Client: What is the starting design, and how does it sit on its target?

Consultant: It is a 75-residue minibinder against a DUF952 domain-containing protein from Gammaproteobacteria. The structures and outcomes we discuss are all computed, and none is measured.

Client: These are the two chains.

Target: MRGCVLLSFLLSTASLAGTTLYHIVSEQELATLTKDNVYTPLNFAKEGYIHFSKLSLIHYYANELYKGESAKKLFLLKVTFSDDDINLKWIGDNPDYYIGLDLSMVEQKTQFIKDQNNQWILPEQGL

Starting binder: MSEEETRLRIAREADEAEGDDGLSEEAIRLIFQIARKRGKKLGLSKNAQQRLFAEAKAAMRDMSLEELREELERA

Here is the predicted structure of the unmutated complex.
């Protein structure tokens, strides 16, 4: 059976210290702000970074960041950055990525859903 | 056999990295509401707003719920 390759890959990934971080983006932002498979947020040319977040507060970020925009489709982008990635820099506990995000780096794209209180939530916590 | 144990360890380490920073859910909601109002007044992009959420959490982590509620009214 050929499944051993996937398990070896997961084992290698698990053994290396990497940092899994998340970025919230709407479907329209991805469609309009991606060029040649590289995404940059609005005003990236001026600001120079993409802000990333840890998972635990993502639903709070989504609900405040996209408050009043309930008709949008929102996605959570999951990226595991290598410890060697010189473009990821921490300002205190706040990770920022200083080049455009090549979407091939996104290991999972999860669509947010709405609960009964019209709040953005993740199915299975986006894991 | 070690494959499943490795996967469980990764899940535990991810949960440990996701933080209870000593803040209650209500405190986090208030801080983020304050940050959103401040960012709206400043006309911030969504990218800059996301950074402001993180900065506000760090700056206001020691405020009581009562202080946070008062700050939200001022925002």
């Amino acid at each position: 059976m050929r499944g051993c390759v996937l398990l070896s890959f997961l084992l290698s990934t698990a053994s290396l210290a990497g940092t899994t971080l998340y970025h919230i983006v709407s479907e329209q932002e991805l469609a309009t702000l991606t060029k040649d498979n590289v995404y940059t947020p609005l005003n990236f040319a001026k600001e120079g970074y993409i802000h990333f977040s840890k998972l635990s507060l993502i639903h709070y970020y989504a609900n405040e960041l996209y408050k009043g925009e309930s008709a949008k489709k929102l996605f959570l982008l999951k990226v595991t950055f290598s410890d060697d990635d010189i473009n990821l820099k921490w300002i205190g506990d706040n990770p920022d990525y200083y080049i455009g995000l090549d979407l091939s780096m996104v290991e999972q794209k999860t669509q947010f859903i709405k609960d009964q209180n019209n709040q953005w939530i993740l199915p299975e916590q986006g894991l | 056999m070690s494959e499943e144990e490795t996967r469980l360890r990764i899940a535990r380490e991810a949960d440990e990295a996701e933080g209870d920073d000593g803040l209650s859910e209500e405190a986090i909601r208030l801080i983020f509401q304050i940050a959103r109002k401040r960012g709206k007044k400043l006309g911030l992009s969504k990218n800059a707003q996301q950074r402001l959420f993180a900065e506000a959490k760090a700056a206001m982590r020691d405020m009581s719920l009562e202080e946070l509620r008062e700050e939200l009214e001022r925002a």

Which parts meet?

Consultant: The binder's second helix lays E25, I28, R29, F32 and R36 along a target helix carrying L57, Y60, Y61 and E64. From its third helix, F53 covers target Y61, E64 and L65, N47 hydrogen-bonds to the target backbone at Y49 and H51, and R51 forms a salt bridge with target D96. This design is our first reference, and each step is compared with the reference current at the time.

Client: What does E18D/R29L/R51S do?

Consultant: Predicted affinity is about unchanged, so the reference stays. S51 gives up the salt bridge to target D96 but hydrogen-bonds to target Y49 and H51. In a shifted pose, L29 still meets target Y60, and D18 reaches target S56. Gains and losses may cancel.

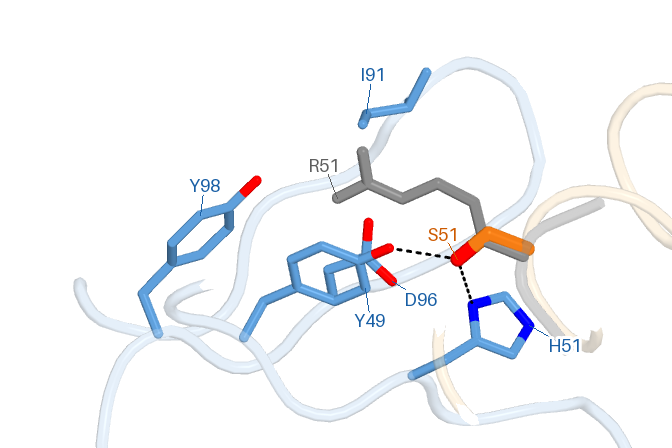
R51S beside target Y49, H51 and D96, with the old side chain gray, the new one orange and target residues blue. These views use one predicted model apiece and draw its polar contacts as dashes; some don't hold up in repeat predictions, and the text doesn't count them.

Client: And K46P?

Consultant: Predicted affinity increases, and this becomes the reference. At the start of the third helix, the lysine had a salt bridge to target E69, a hydrogen bond to the L65 backbone and contact with L65 and Y66. Proline keeps only the L65 contact, but the pose shifts and binder R36 takes over bonding to that backbone. Proline often suits a helix's first turn, so it may help by steadying the helix.

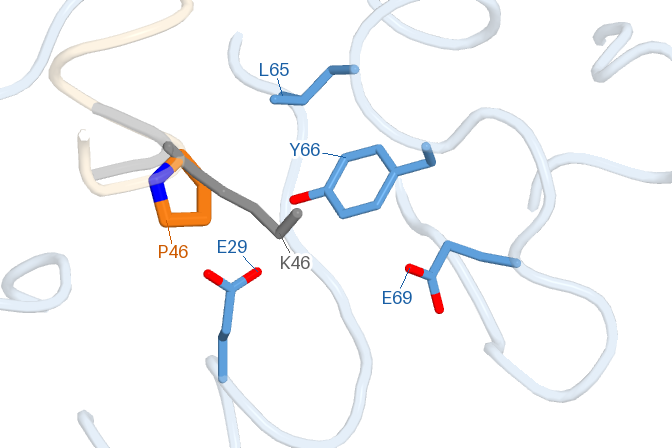
K46P with target L65, Y66 and E69.

Client: What about R36P, in the second helix?

Consultant: It is expected to reduce affinity. Arginine lies against target E64 and bonds to the L65 backbone, whereas proline only grazes E64 and cannot donate a hydrogen bond. Binder I28 and R29 also leave target Y60 as the pose moves, perhaps because proline distorts this helix.

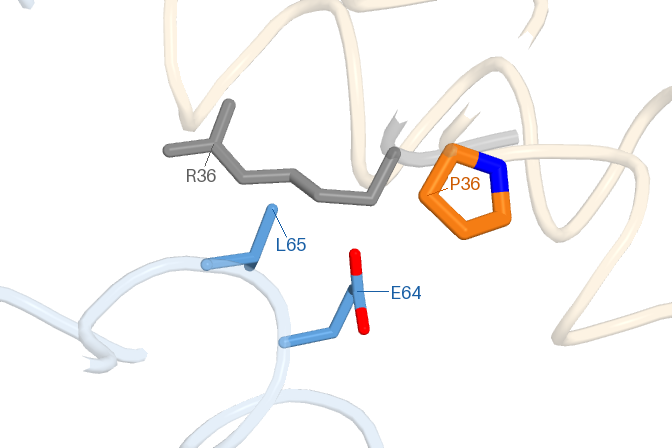
R36P with target E64 and L65.

Client: How does E18D/R29E/R36P compare?

Consultant: Predicted affinity decreases. P36 touches target E64 but lacks the backbone bond, and the glutamate at binder position 29 loses the arginine's contact with target Y60. Position 18 has no stable contact before or after. Proline alone could account for the direction.

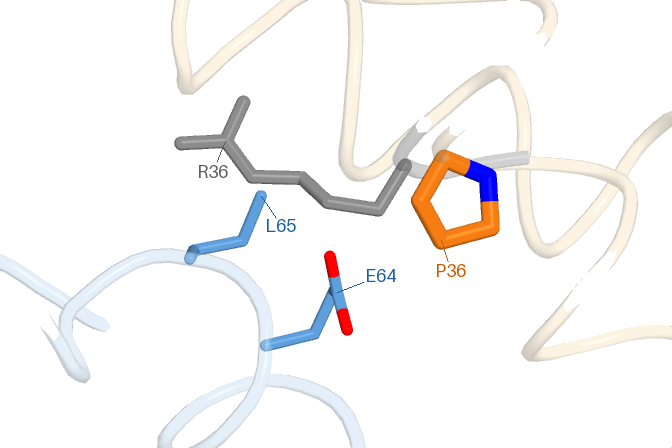
R36P, from the triple substitution, near target E64 and L65.

Client: And A17G/R36P?

Consultant: Here predicted affinity falls sharply. The bond from position 36 to the target backbone is again missing, and binder P46 loses target L65 too. Position 17 has no lasting target contact either way. Glycine might loosen the first helix, but the contacts do not clearly explain the size of the drop.

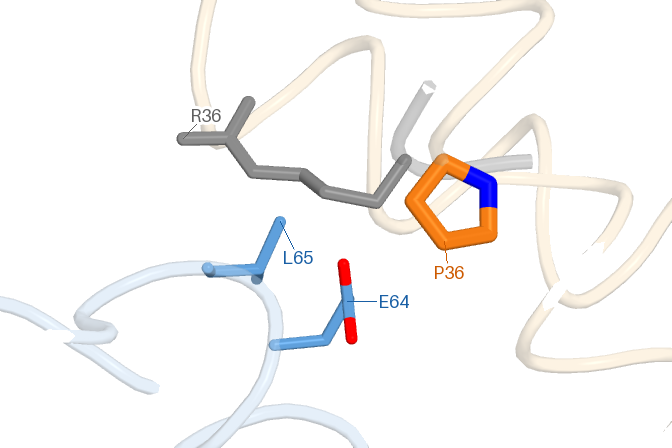
R36P, in the variant with A17G, beside target E64 and L65.

Client: What happens with E16W/F32I/A54S?

Consultant: The combination is expected to enhance affinity, and all of it carries into the new reference. In the third helix, A54 only brushed target H51, Y61 and N94, while serine hydrogen-bonds to H51 and rests against N94. I32 keeps the phenylalanine's contacts with target Y60, Y61 and E64, and W16 makes no consistent contact. The pose shifts, bringing binder Q50 against target I24. The serine's bond is a plausible cause, though this step cannot isolate it.

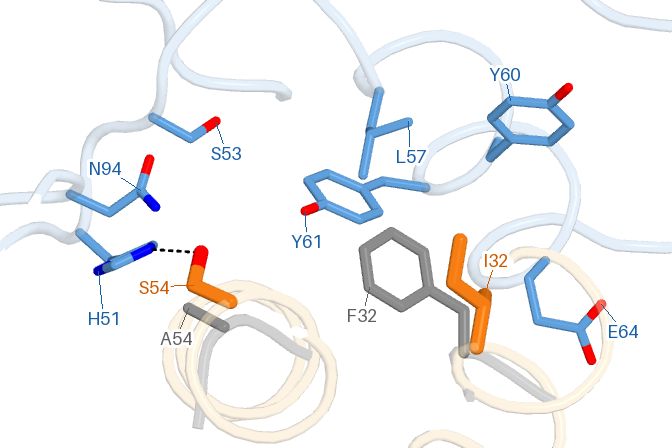
F32I and A54S among target H51, Y60, Y61, E64 and N94.

Client: Then what about R36P/S54A?

Consultant: Predicted affinity decreases greatly. Proline removes the bond to the target's L65 backbone, and alanine removes the one to target H51, keeping only the N94 contact. Binder Q50 also leaves target I24 in the altered pose.

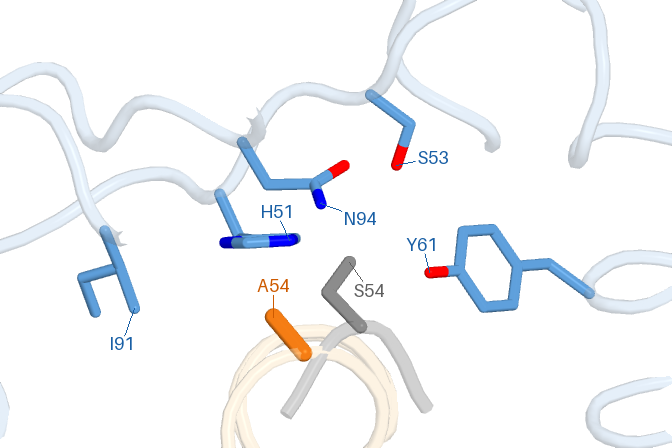
S54A with target H51, Y61 and N94.

Client: And R36P alone on this reference?

Consultant: It is expected to reduce affinity, though less than with S54A. The backbone bond to target L65 goes, and both P36 and binder I32 draw away from target E64. Since the previous step differs only by S54A, the gap suggests that the serine's hydroxyl contributes.

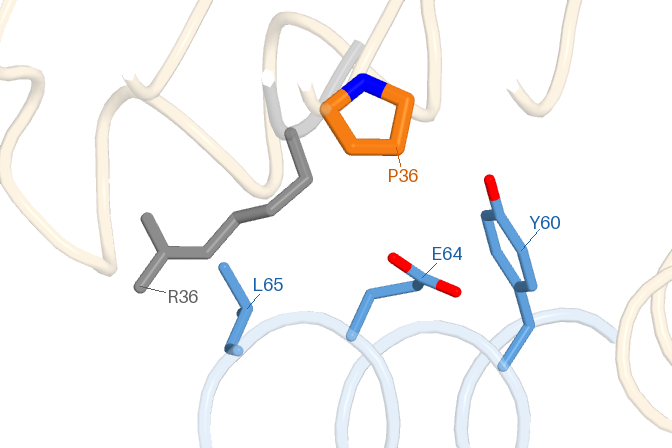
R36P with target Y60, E64 and L65.

Client: Where does E3K/Q33K/F53T land?

Consultant: Far below the reference in predicted affinity. Binder F53 spans target Y61, E64 and L65, but the small, polar threonine reaches only Y61. Position 3 stays off the interface, and position 33 skims target E64 either way. Losing the ring's broad surface is the likeliest cause.

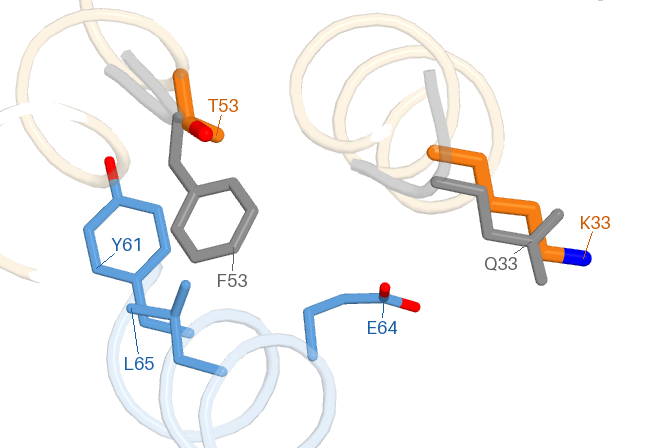
F53T and Q33K with target Y61, E64 and L65.

Client: What does A48L/R51A do?

Consultant: A large decrease in affinity is predicted, and the binder can no longer be placed reliably. In the reference, A48 lightly touches target E47 and Y49, while R51 lies against target Y49 and H51 and pairs with D96. Alanine can make neither that salt bridge nor the hydrogen bonds serine made here, and leucine might crowd the target. Either substitution could be responsible.

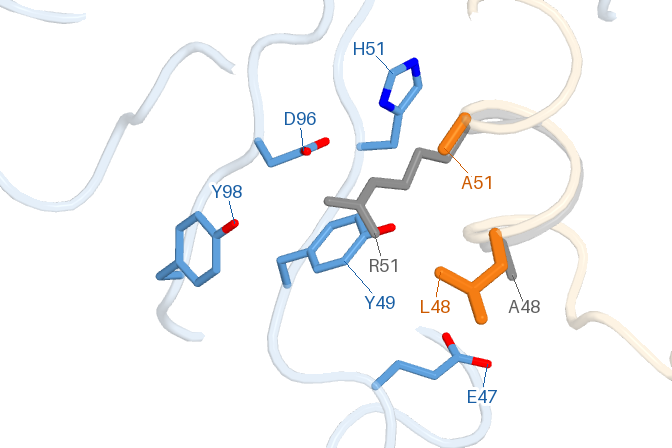
R51A and A48L with target E47, Y49, H51 and D96.

Client: How about Q33E/F53I?

Consultant: This is expected to reduce affinity substantially. Like threonine, I53 keeps target Y61 and loses E64 and L65, which suggests that hydrophobic character without the ring's reach is not enough. E33 loses a faint contact with target E64, possibly through charge repulsion, so it may share the cost.

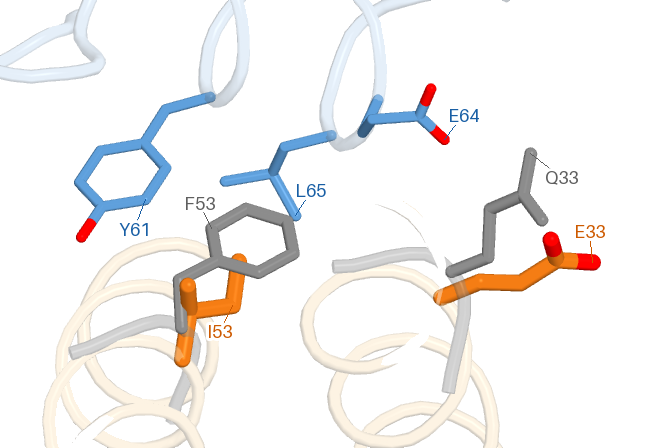
F53I and Q33E with target Y61, E64 and L65.

Client: And A17G by itself?

Consultant: Predicted affinity holds about level, and the reference stays. Neither side chain settles against the target, although the pose shifts and binder S45 meets target L42. On this reference, then, glycine alone shows none of the steep loss seen earlier alongside R36P.

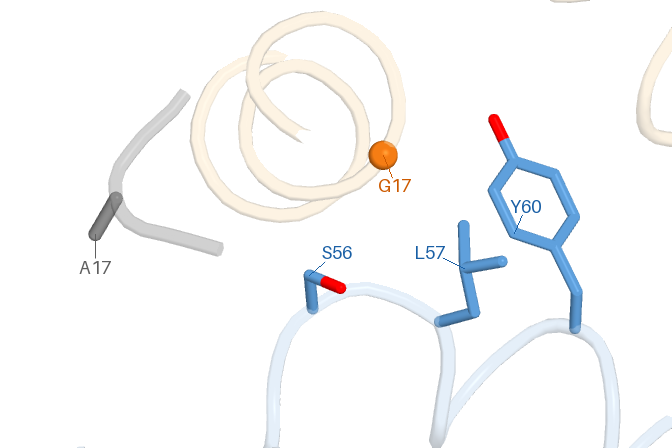
A17G with target S56, L57 and Y60, the old binder laid onto the new pose.

Client: What about I28L?

Consultant: Predicted affinity decreases. From the second helix, isoleucine touches both target L57 and Y60, while leucine keeps only Y60. The two are the same size, so the position of the branch probably matters for this fit.

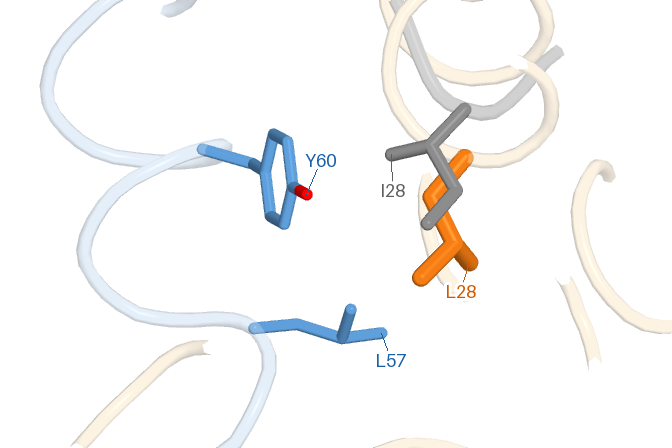
I28L with target L57 and Y60.

Client: And I32F?

Consultant: It leaves predicted affinity essentially unchanged, so I32 stays. Both residues meet target Y60, Y61 and E64. This suggests that the earlier gain from E16W/F32I/A54S owed little to the isoleucine.

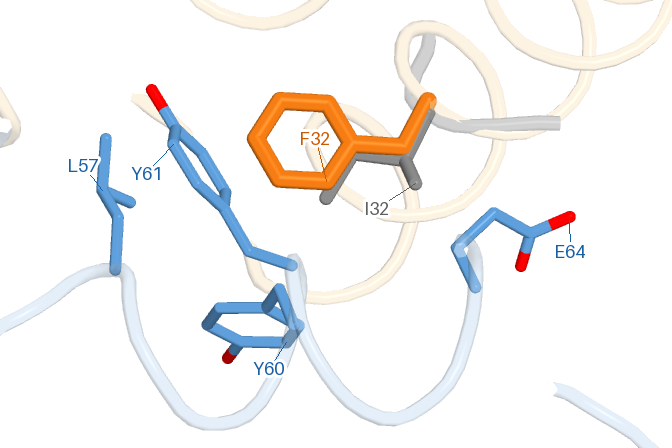
I32F with target Y60, Y61 and E64.

Client: What comes of E18D/S54D?

Consultant: Predicted affinity increases, and both substitutions join the reference. Serine bonded to target H51 and touched N94. Aspartate gives up N94 but hydrogen-bonds to target H51, S53 and Y61, and fits against both rings. A carboxylate is well suited to accepting bonds from such a cluster of donors. Position 18 merely loses a slight touch on target S56, so D54 is the probable source, although it is not isolated.

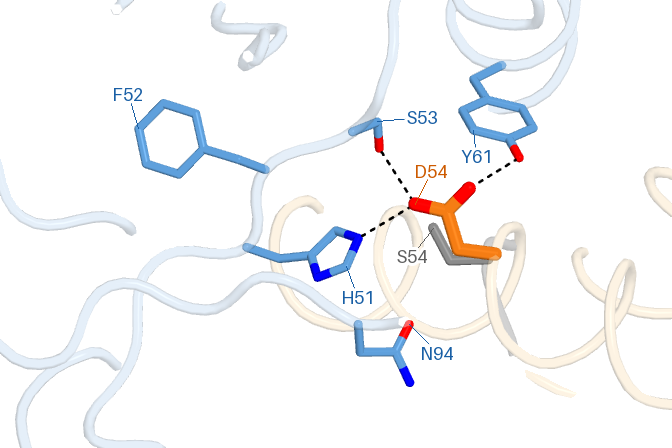
S54D with target H51, S53, Y61 and N94.

Client: How does R36F/D54S fare?

Consultant: It is expected to reduce affinity. F36 still lies against target E64 and L65 but cannot bond to the backbone. S54 keeps the bond to target H51 and loses those to S53 and Y61. With polar contacts gone at both sites and the pose shifted, the cost cannot be apportioned.

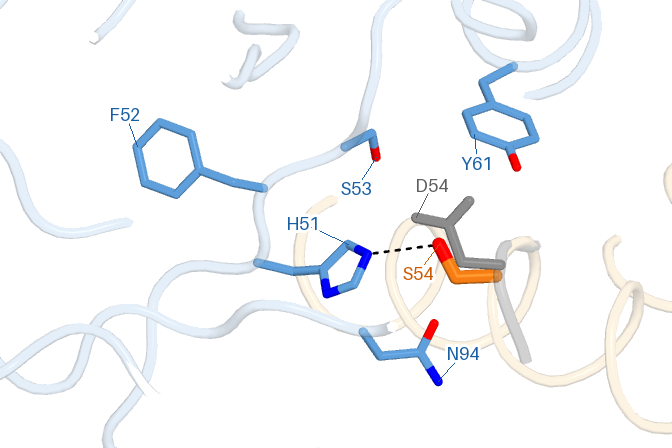
D54S with target H51, S53 and Y61.

Client: And E25D/Q49H/Q50K?

Consultant: Predicted affinity drops steeply, and no trustworthy binding arrangement emerges. In the reference, binder E25 touches target Y60, Q49 touches target L65, and Q50 sits against target I24 and L65 while bonding to the I24 backbone. A charged lysine may fit poorly in that tight spot, but the substitutions cannot be separated.

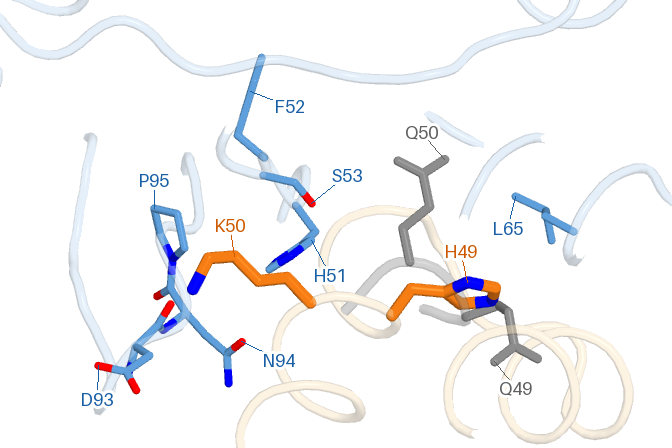
Q50K and Q49H near target H51, S53 and L65, the variant laid onto the reference's pose.

Client: What does I32M/Q49I do?

Consultant: Predicted affinity decreases. M32 keeps target Y61 and E64 but loses Y60, which isoleucine and phenylalanine both reach. I49 touches target L65 as glutamine did, yet binder R36 loses its contact and backbone bond there. Either substitution could be behind that.

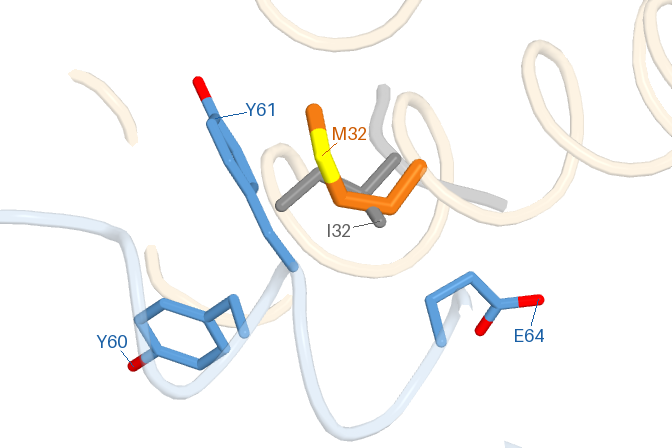
I32M with target Y60, Y61 and E64.

Client: Which design is best overall?

Consultant: The reference established by E18D/S54D. It carries E16W/E18D/F32I/K46P/A54D relative to the start, with far higher predicted affinity and a confidently modelled interface.

Final binder: MSEEETRLRIAREADWADGDDGLSEEAIRLIIQIARKRGKKLGLSPNAQQRLFDEAKAAMRDMSLEELREELERA

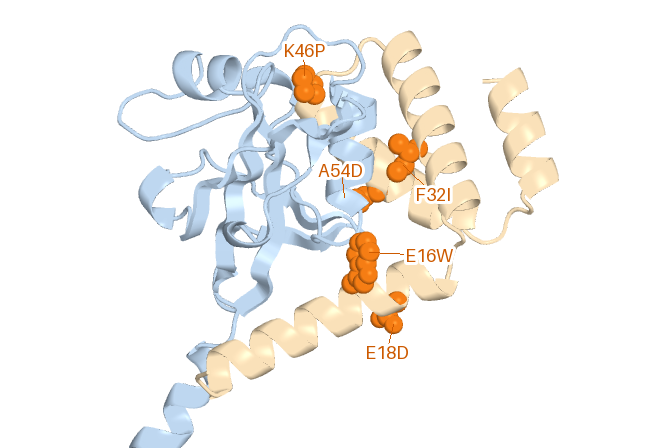
The whole final complex, with the target pale blue, the binder pale orange and side chains that differ from the start as orange spheres.

Client: So what does this target want from a binder?

Consultant: The predictions favor close nonpolar cover of the target helix from L57 to L65. That means isoleucine at binder position 28, isoleucine or phenylalanine at 32, and phenylalanine at 53, with proline at 46 starting the third helix.

They also favor well-placed polar groups: aspartate at 54 for target H51, S53 and Y61, and arginine at 36 for the L65 backbone. Position 51 seems to need a polar side chain, either arginine pairing with target D96 or possibly serine. Binder N47 and Q50 bond to the target backbone and look worth keeping, though neither is varied alone.

The clearest things to avoid are proline at 36 and leucine at 28. Designs with a smaller side chain at 53, alanine at 51 or lysine at 50 have much lower predicted affinity, although each carries other substitutions too.